# Varying a minibinder against an IS402-like bacterial protein

The target was a bacterial insertion element IS402-like domain-containing protein, or possibly one domain of it: MTRKSYPTDLTDAQWQAIEPHFNQLRHYKWDKRQLVNAVLYITKTGCQWRMLPNDFPPYSTVWSFYRRANQSGLWDRILLALVQKNV

The starting design was a 93-residue minibinder: SLAGLSPTQLALLELEERIRRVKRRSAELENAAAEIRAQGDTKNMSPETQEVANWFGSPEDLKAYANKDYSPFRGPDDDDADDEDAAAKKKNQ

Modelled complex:
């Protein structure tokens, strides 16, 4: 079944630019782009984590991903690349 | 587009702002979790921690988050996958 599109979803250009930072991570059952989409949704809308729409990965998976990304410095590495990138 | 800025560059500027918000919320969550771990309960939450608990769902949910070990050094190749893939692996037995 086709997933509903959300205004907070990454565009293809955005995902393509940051995807390499995720290829070094473990193999998840869930699509990493969708994990990031969920984080962007929650942080933008301020919805409670348990109220994450069913179109996203399970909130517990997003919860675990978010904490691991936060503690590993993933967001800092992505931001550094975005600020320094000239393309 | 503006001179000198490609559509990709504009999309990346927008993404940068969104990722900065993600980082800010992450720091707030981790600070709140650390406070809960230090106190051992949710009775005396600071206003900042209460806001995080409300956003997260409840003080009980924040406490559960604070007490679960998602260390990036505890087998990062397996940790989050184990929480979800362990369920899938049991199903495949």
């Amino acid at each position: 079944m086709t997933r509903k599109s959300y205004p907070t979803d990454l565009t293809d250009a955005q995902w393509q630019a940051i995807e390499p930072h995720f290829n070094q991570l473990r193999h998840y059952k869930w699509d990493k782009r969708q994990l990031v989409n969920a984080v962007l949704y929650i942080t933008k809308t301020g919805c409670q984590w348990r109220m994450l729409p069913n179109d996203f990965p399970p909130y517990s998976t997003v919860w675990s991903f978010y904490r691991r990304a936060n503690q590993s410095g993933l967001w800092d590495r992505i931001l550094l690349a975005l600020v320094q990138k000239n393309v | 587009s503006l001179a000198g800025l490609s559509p990709t560059q504009l999309a990346l500027l927008e993404l940068e702002e969104r990722i900065r918000r993600v980082k800010r919320r992450s720091a707030e969550l981790e600070n709140a979790a650390a406070e809960i771990r230090a106190q051992g309960d949710t009775k005396n939450m600071s206003p900042e921690t209460q806001e995080v608990a409300n956003w997260f769902g409840s003080p009980e949910d924040l406490k559960a988050y604070a007490n679960k070990d998602y260390s990036p050094f505890r087998g990062p190749d397996d940790d989050d996958a184990d929480d979800e893939d362990a369920a899938a692996k049991k199903k495949n037995q």

The site was mostly helical. The binder's first helix lay along a hydrophobic stretch of the target that included Leu10, Ile18, Trp75, Leu79 and Leu82. Its second and third helices met the target's Trp49 and Trp63 and the positively charged Arg50 and Arg67.

All structures and changes in binding described here were predicted by computation, not observed in an experiment. Each variant carried mutations in the binder and was compared with the template, meaning the best design up to that point.

1. Valine in place of Arg18, with aspartate in place of Ala81, was predicted to stabilize the complex. In the first helix, Arg18 had hydrogen-bonded to the backbone of the target's Thr8, while valine rested against the target's Leu40 and Lys44. Loop residue 81 drew back from the target's Arg26, and the binder's Trp55 gained a backbone hydrogen bond with the target's Trp49. Neither mutation could be credited alone, and both entered the template.

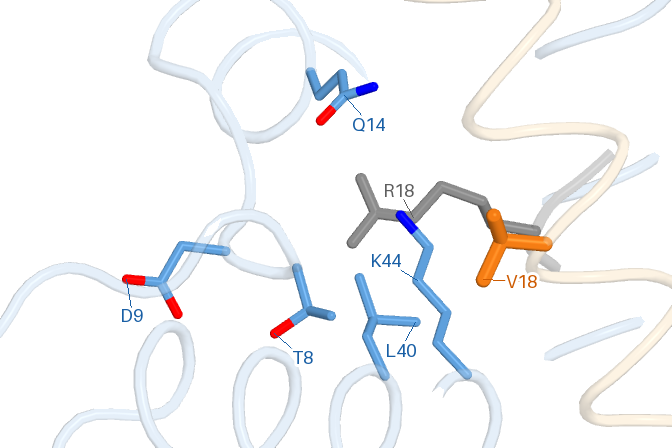
Valine (orange) in place of Arg18 (gray), with target residues in blue, including Thr8, Leu40 and Lys44. The close-ups each come from a single predicted structure, whose polar contacts are dashed; the discussion ignores those that don't recur across predictions.

2. Glutamate in place of Asp82 left predicted stability about the same, and the template stayed. The aspartate, in the binder's long final loop, had formed salt bridges with the target's Arg67 and Arg68. Glutamate kept the charge but found no lasting partner, which suggested that those bridges contributed little.

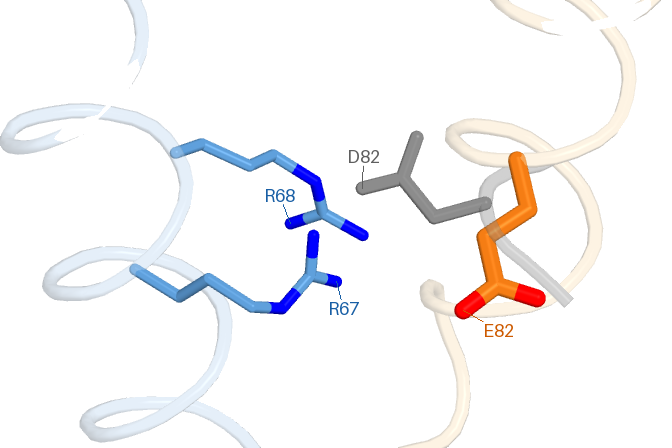
Glutamate in place of Asp82, with the target's Arg67 and Arg68.

3. Arginine in place of Lys23 was predicted to have little effect and was not kept. Both side chains reached from the first helix to form a salt bridge with the target's Asp76 and touch its Leu79. Arginine lost contact with the target's Trp75, but otherwise one long, positive side chain stood in for another.

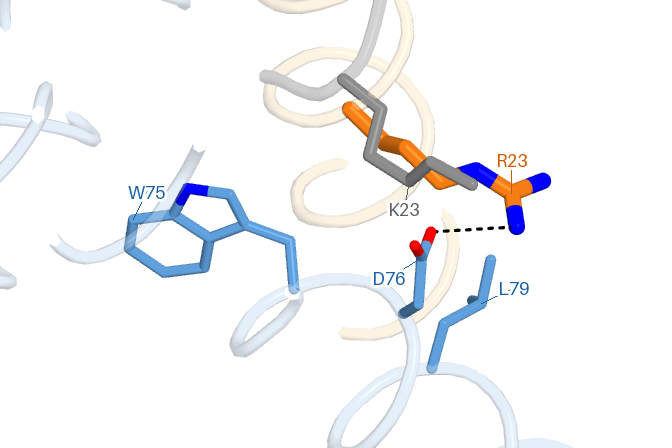
Arginine in place of Lys23, beside the target's Trp75, Asp76 and Leu79.

4. With tryptophan in place of Glu16 and serine in place of Arg21, the complex was predicted to be about as stable as before. Tryptophan exchanged a hydrogen bond to the target's Asn86 for hydrophobic contact with its Leu79, Leu82 and Val83. The short serine lost arginine's hydrogen bond to the backbone of the target's Thr43. A gain may have offset a loss, or neither may have mattered. The template was unchanged.

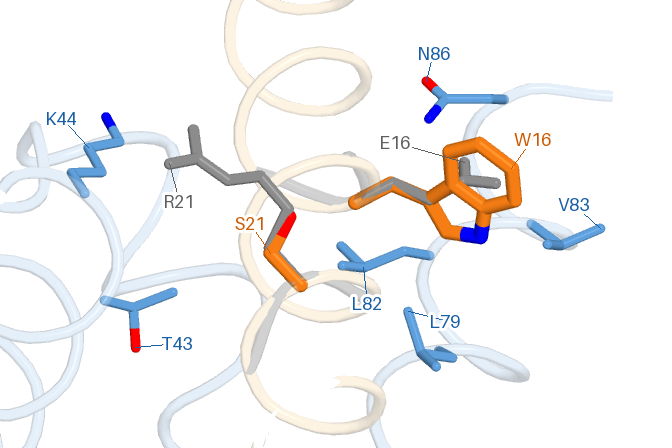
Tryptophan in place of Glu16 and serine in place of Arg21, with the target's Thr43, Leu79, Leu82, Val83 and Asn86.

5. Threonine in place of Asn54 made no appreciable difference to predicted stability and was set aside. This second-helix position lost a backbone hydrogen bond to the target's Gln48. A new salt bridge between the binder's Glu14 and the target's Lys44 may have compensated.

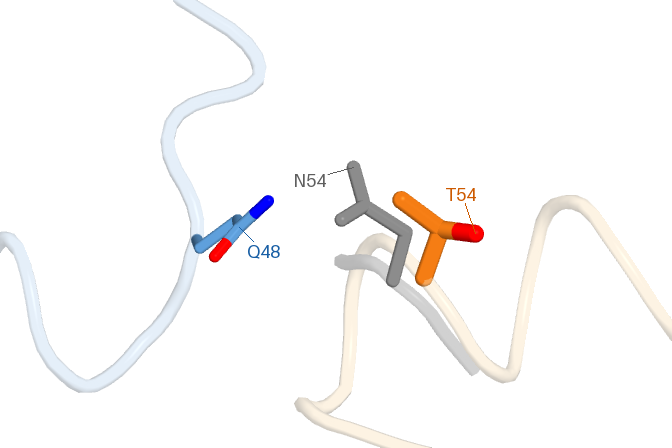
Threonine in place of Asn54, near the target's Gln48.

6. Phenylalanine in place of Ile19 was predicted to be neutral, so isoleucine stayed. It had rested against the target's Trp75 and Leu79, whereas the larger ring reached the target's Ile18, Leu40, Trp75 and Ile78. This hydrophobic patch apparently had room for more bulk without rewarding it.

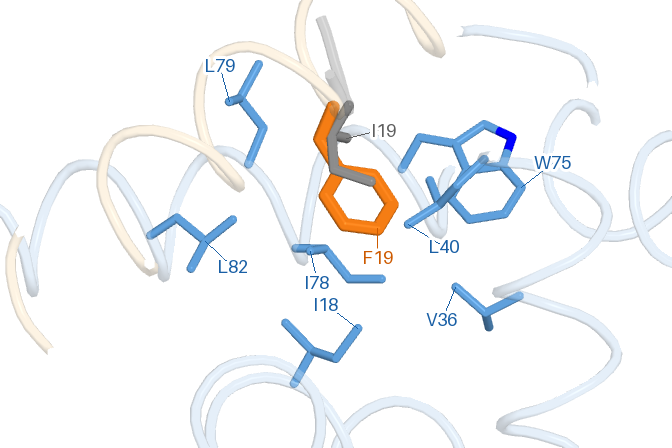
Phenylalanine in place of Ile19, among the target's Ile18, Leu40, Trp75, Ile78 and Leu79.

7. Arginine in place of Asp78 neither stabilized nor destabilized the modelled complex appreciably, and it was not adopted. The loop aspartate had hydrogen-bonded to the target's Ser64, while arginine made no persistent contact. Since even a charge reversal was tolerated, that bond was probably dispensable.

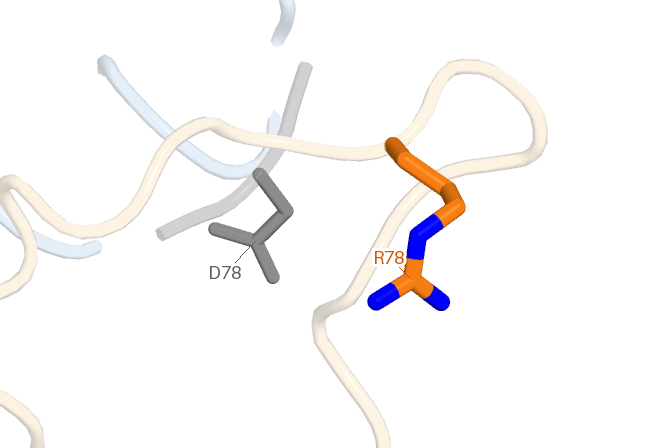
Arginine in place of Asp78, with the old binder laid onto the new pose and no target residue near enough to draw.

8. Tryptophan in place of Arg25, together with aspartate in place of Tyr70, was predicted to destabilize the complex, and both were dropped. Position 25 only grazed the target before and after. The loop's Tyr70, however, had lain against the target's Arg67 and hydrogen-bonded to its Gln71, and aspartate did neither. An aromatic ring offers arginine a broad surface to lie on, so its removal was a plausible cause, though the pairing left that unproven.

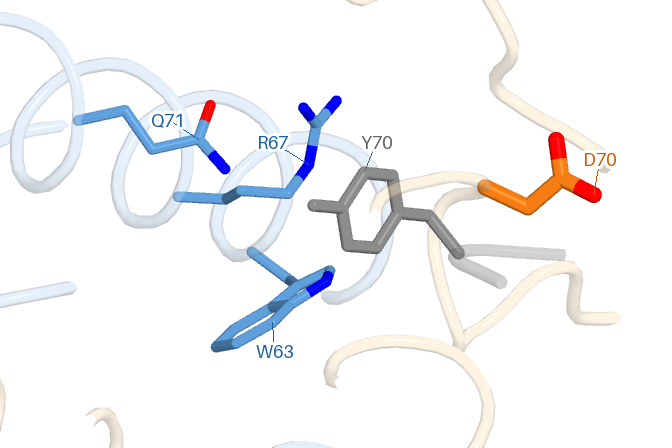
Aspartate in place of Tyr70, with the target's Trp63, Arg67 and Gln71.

9. Aspartate in place of Asn54 and phenylalanine in place of Asp61 produced no clear change in predicted stability. Position 54 again lost its backbone hydrogen bond to the target's Gln48, and position 61, in the third helix, lost a salt bridge with the target's Arg50. Neither polar link seemed essential. The template remained as it was.

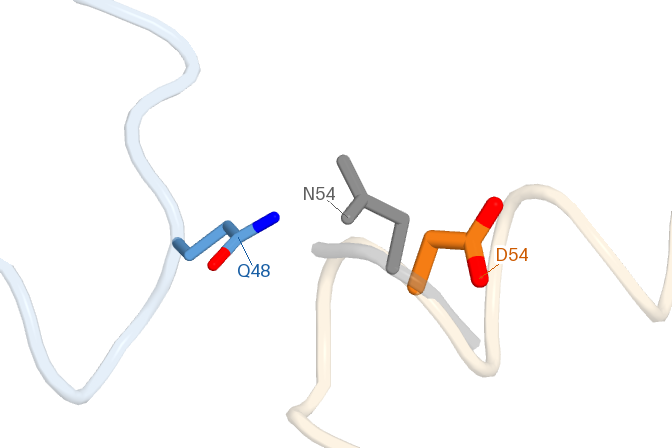
Aspartate in place of Asn54, near the target's Gln48.

10. Leucine in place of Phe56 was predicted to stabilize the complex, and it joined the template. Both residues sat against the target's Trp63, but with leucine this second-helix position also made a backbone hydrogen bond to the target's Arg50. As the only mutation, leucine earned the credit. Perhaps the smaller side chain let the main chain settle into place while preserving the hydrophobic contact.

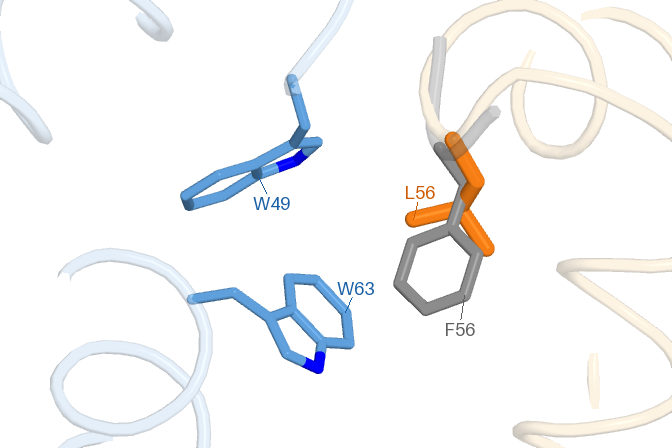
Leucine in place of Phe56, beside the target's Trp49 and Trp63.

11. Tryptophan in place of Val18, plus threonine in place of Phe73, destabilized the predicted complex and was not carried forward. Tryptophan still touched the target's Lys44, while trading its Leu40 for Thr43. The loop's Phe73 had nestled among the target's Trp49, Arg50, Tyr59 and Trp63, whereas threonine merely brushed the target's Ser60. A small polar residue is a poor substitute in such an aromatic cluster, making it the likelier cause, although the bulk at position 18 could also have contributed.

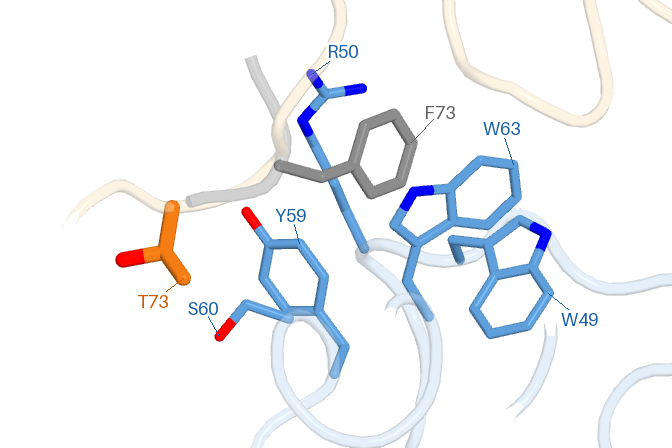
Threonine in place of Phe73, with the target's Trp49, Arg50, Tyr59, Ser60 and Trp63.

12. For leucine in place of Glu16 and lysine in place of Asp82, predicted stability roughly matched the template, which was retained. Leucine gave up the hydrogen bond to the target's Asn86 and covered its Leu79, Leu82 and Val83. Lysine lost the salt bridge to the target's Arg68. As in variant 4, a pair that added hydrophobic contact at position 16 brought no net benefit.

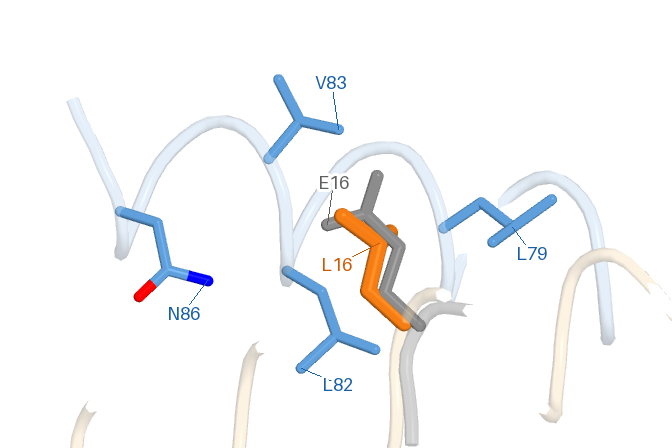
Leucine in place of Glu16, with the target's Leu79, Leu82, Val83 and Asn86.

13. Valine in place of Ile19 and histidine in place of Lys23 were predicted to leave stability much as it was, and neither was kept. Valine lost the target's Trp75 but lay against its Ile78, Leu79 and Leu82. Histidine replaced the salt bridge to the target's Asp76 with a hydrogen bond. Each preserved the general character of the old contact, which may explain the tolerance.

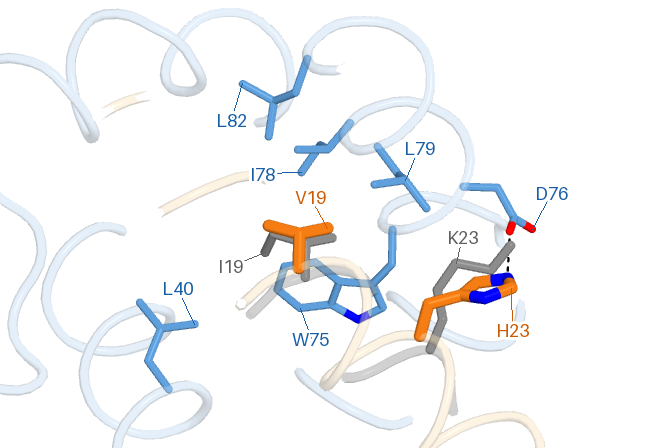
Valine in place of Ile19 and histidine in place of Lys23, with the target's Trp75, Asp76, Ile78, Leu79 and Leu82.

14. Arginine in place of Val18, valine in place of Arg21 and alanine in place of Asp81 were together predicted to stabilize the complex. All three entered the template, reversing the mutations of variant 1. Arg18 left the target's Leu40 and Lys44 to hydrogen-bond with the backbone of its Pro7 and Thr8. Val21 rested on the target's Thr43, where arginine had bonded to the backbone while lying against the target's Lys44. Position 81 had no lasting contact either way. Removing a positive charge beside that lysine may have helped, but no variant tested Val21 alone, and serine there had brought no gain in variant 4.

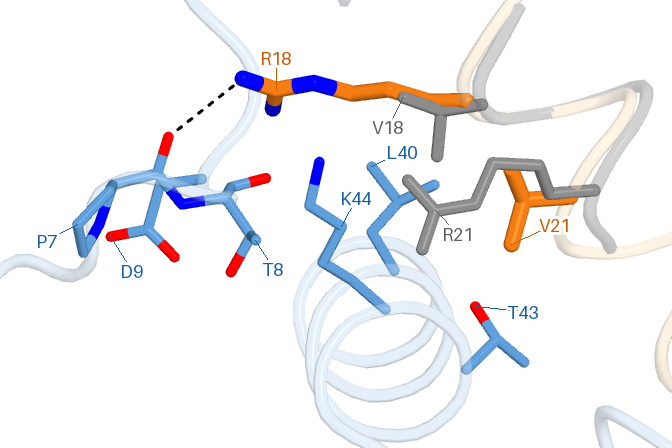
Arginine in place of Val18 and valine in place of Arg21, with the target's Pro7, Thr8, Leu40, Thr43 and Lys44.

15. Valine in place of Arg18, methionine in place of Trp55 and tryptophan in place of Tyr70 were predicted to destabilize the complex greatly, and the template stood. From the second helix, Trp55 had contacted the target's Ile42, Thr43, Gly46, Trp49 and Tyr66 and hydrogen-bonded to the backbone of its Cys47. Methionine kept only the main-chain bond with the target's Trp49, and the binder shifted on the target. Position 18 lost its hydrogen bonds, while position 70 still touched the target's Arg67. Because earlier templates had accommodated Val18, losing Trp55 was the leading suspect.

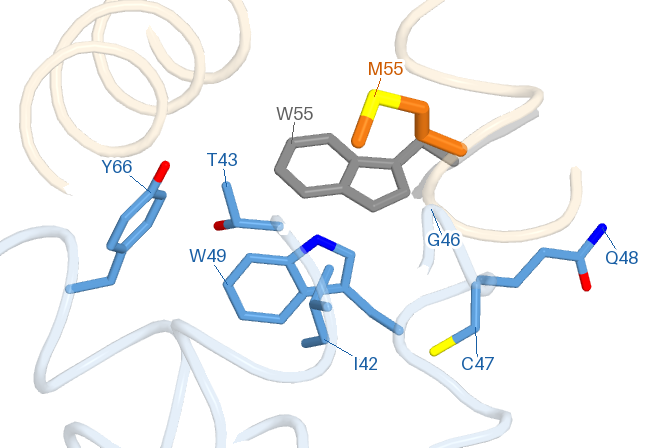
Methionine in place of Trp55, among the target's Ile42, Thr43, Gly46, Cys47, Trp49 and Tyr66.

16. Leucine in place of Lys23 had no clear effect on predicted stability and was passed over. It gave up the salt bridge with the target's Asp76 but lay against that residue and the target's Trp75 and Leu79. Together with the arginine and histidine variants, this suggested that position 23 did not need a charge.

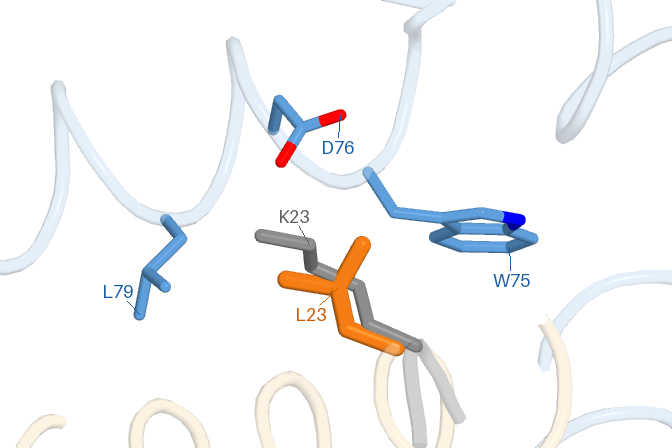
Leucine in place of Lys23, beside the target's Trp75, Asp76 and Leu79.

17. With isoleucine in place of Trp55 and asparagine in place of Asp77, the prediction was a destabilized complex, so neither was adopted. Like methionine, isoleucine retained only the main-chain bond to the target's Trp49. Loop residue 77 lost its hold on the target's Trp30 and Thr61, and the binder's Phe73 came away from the target's Trp49, Arg50 and Tyr59. Asp77 had lost hydrogen bonds in variants 3 and 10 without an overall penalty, so the missing tryptophan ring again seemed the better explanation.

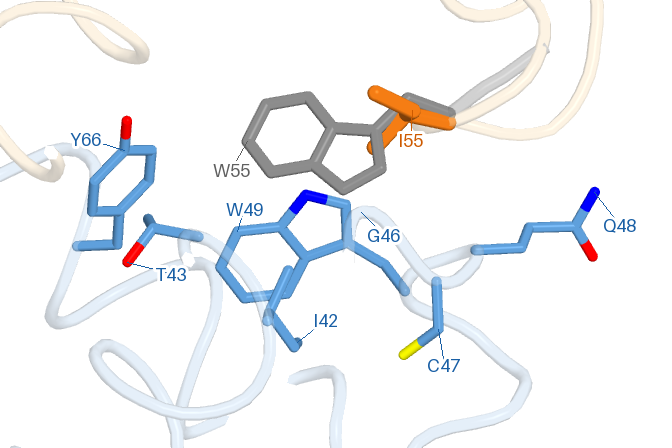
Isoleucine in place of Trp55, among the target's Ile42, Thr43, Gly46, Cys47, Trp49 and Tyr66.

18. Glutamate in place of Gln9, glutamine in place of Glu16 and threonine in place of Asp61 were predicted to be neutral overall, leaving the template unchanged. Position 9 had no regular partner in either form. Gln16 stayed against the target's Leu79 and Val83 but lost a hydrogen bond to the latter's backbone. Thr61 gave up the salt bridge with the target's Arg50, which appeared as expendable as in variant 9.

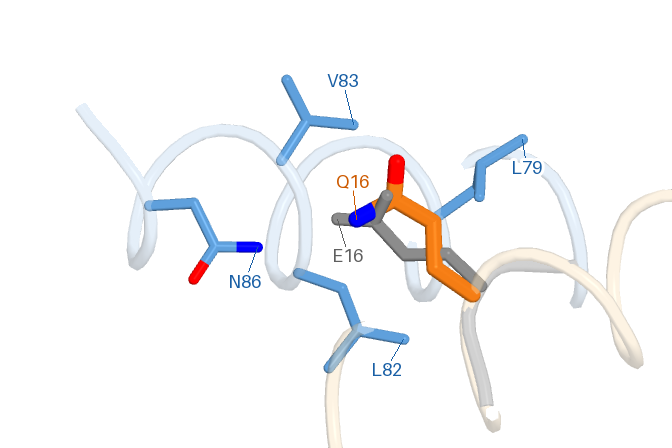
Glutamine in place of Glu16, with the target's Leu79, Leu82, Val83 and Asn86.

19. Leucine in place of Asp79 left the modelled complex about equally stable and was not kept. Neither residue engaged the target consistently from this loop position, so the change in chemistry probably had little to act on.

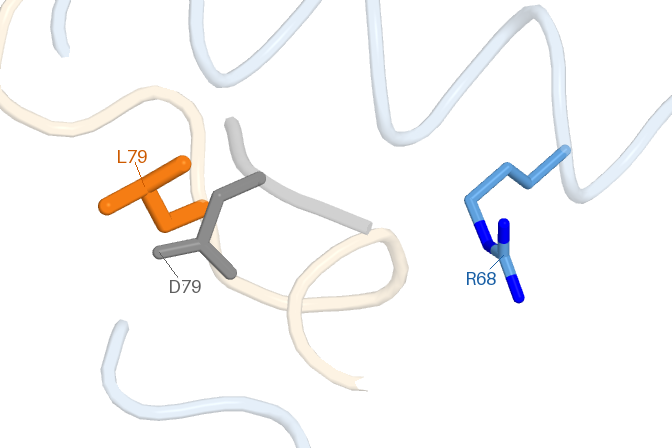
Leucine in place of Asp79, with the target's Arg68.

The best design overall was variant 14: SLAGLSPTQLALLELEERIRVVKRRSAELENAAAEIRAQGDTKNMSPETQEVANWLGSPEDLKAYANKDYSPFRGPDDDDADDEDAAAKKKNQ

It differed from the start only by valine in place of Arg21 and leucine in place of Phe56. Its complex was predicted to be far more stable than the starting one, and its interface was modelled with confidence.

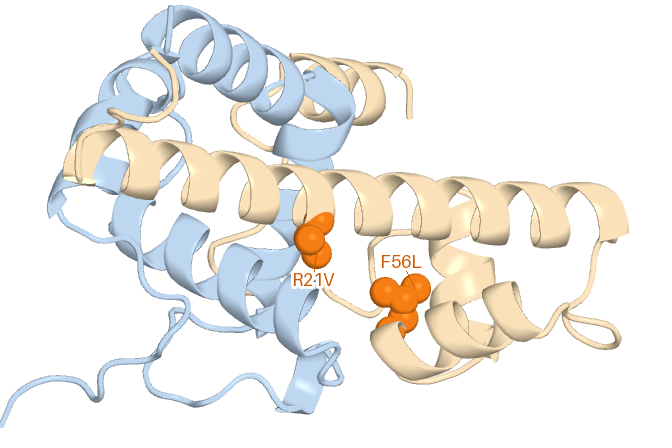
The whole final complex, with the target in pale blue, the binder in pale orange and the binder's Val21 and Leu56 as orange spheres.

For this target, the predictions favored a binder with well-seated aromatic side chains. The strongest case was the binder's Trp55, which combined broad packing beside the target's Trp49 with a hydrogen bond to the target's backbone. The binder's Phe73, in the aromatic cluster, and Tyr70, against the target's Arg67, also looked worth preserving, though each of the three was only ever changed alongside other mutations. At binder position 56, leucine was favored over a ring.

Along the first helix, the favored design laid Leu15, Ile19 and Val22 on the target's hydrophobic surface. Of these, only position 19 was varied, and it accepted both smaller and larger nonpolar residues. The best combination also had a small hydrophobic residue at 21 and an arginine at 18 that reached the target's backbone. Binder positions 16 and 23 tolerated varied chemistry, and the salt bridges from 61 and 82 appeared optional. The predictions argued mainly against putting smaller aliphatic or polar residues in place of the rings at 55, 70 and 73, and against assuming that extra bulk or another charge pair would strengthen binding.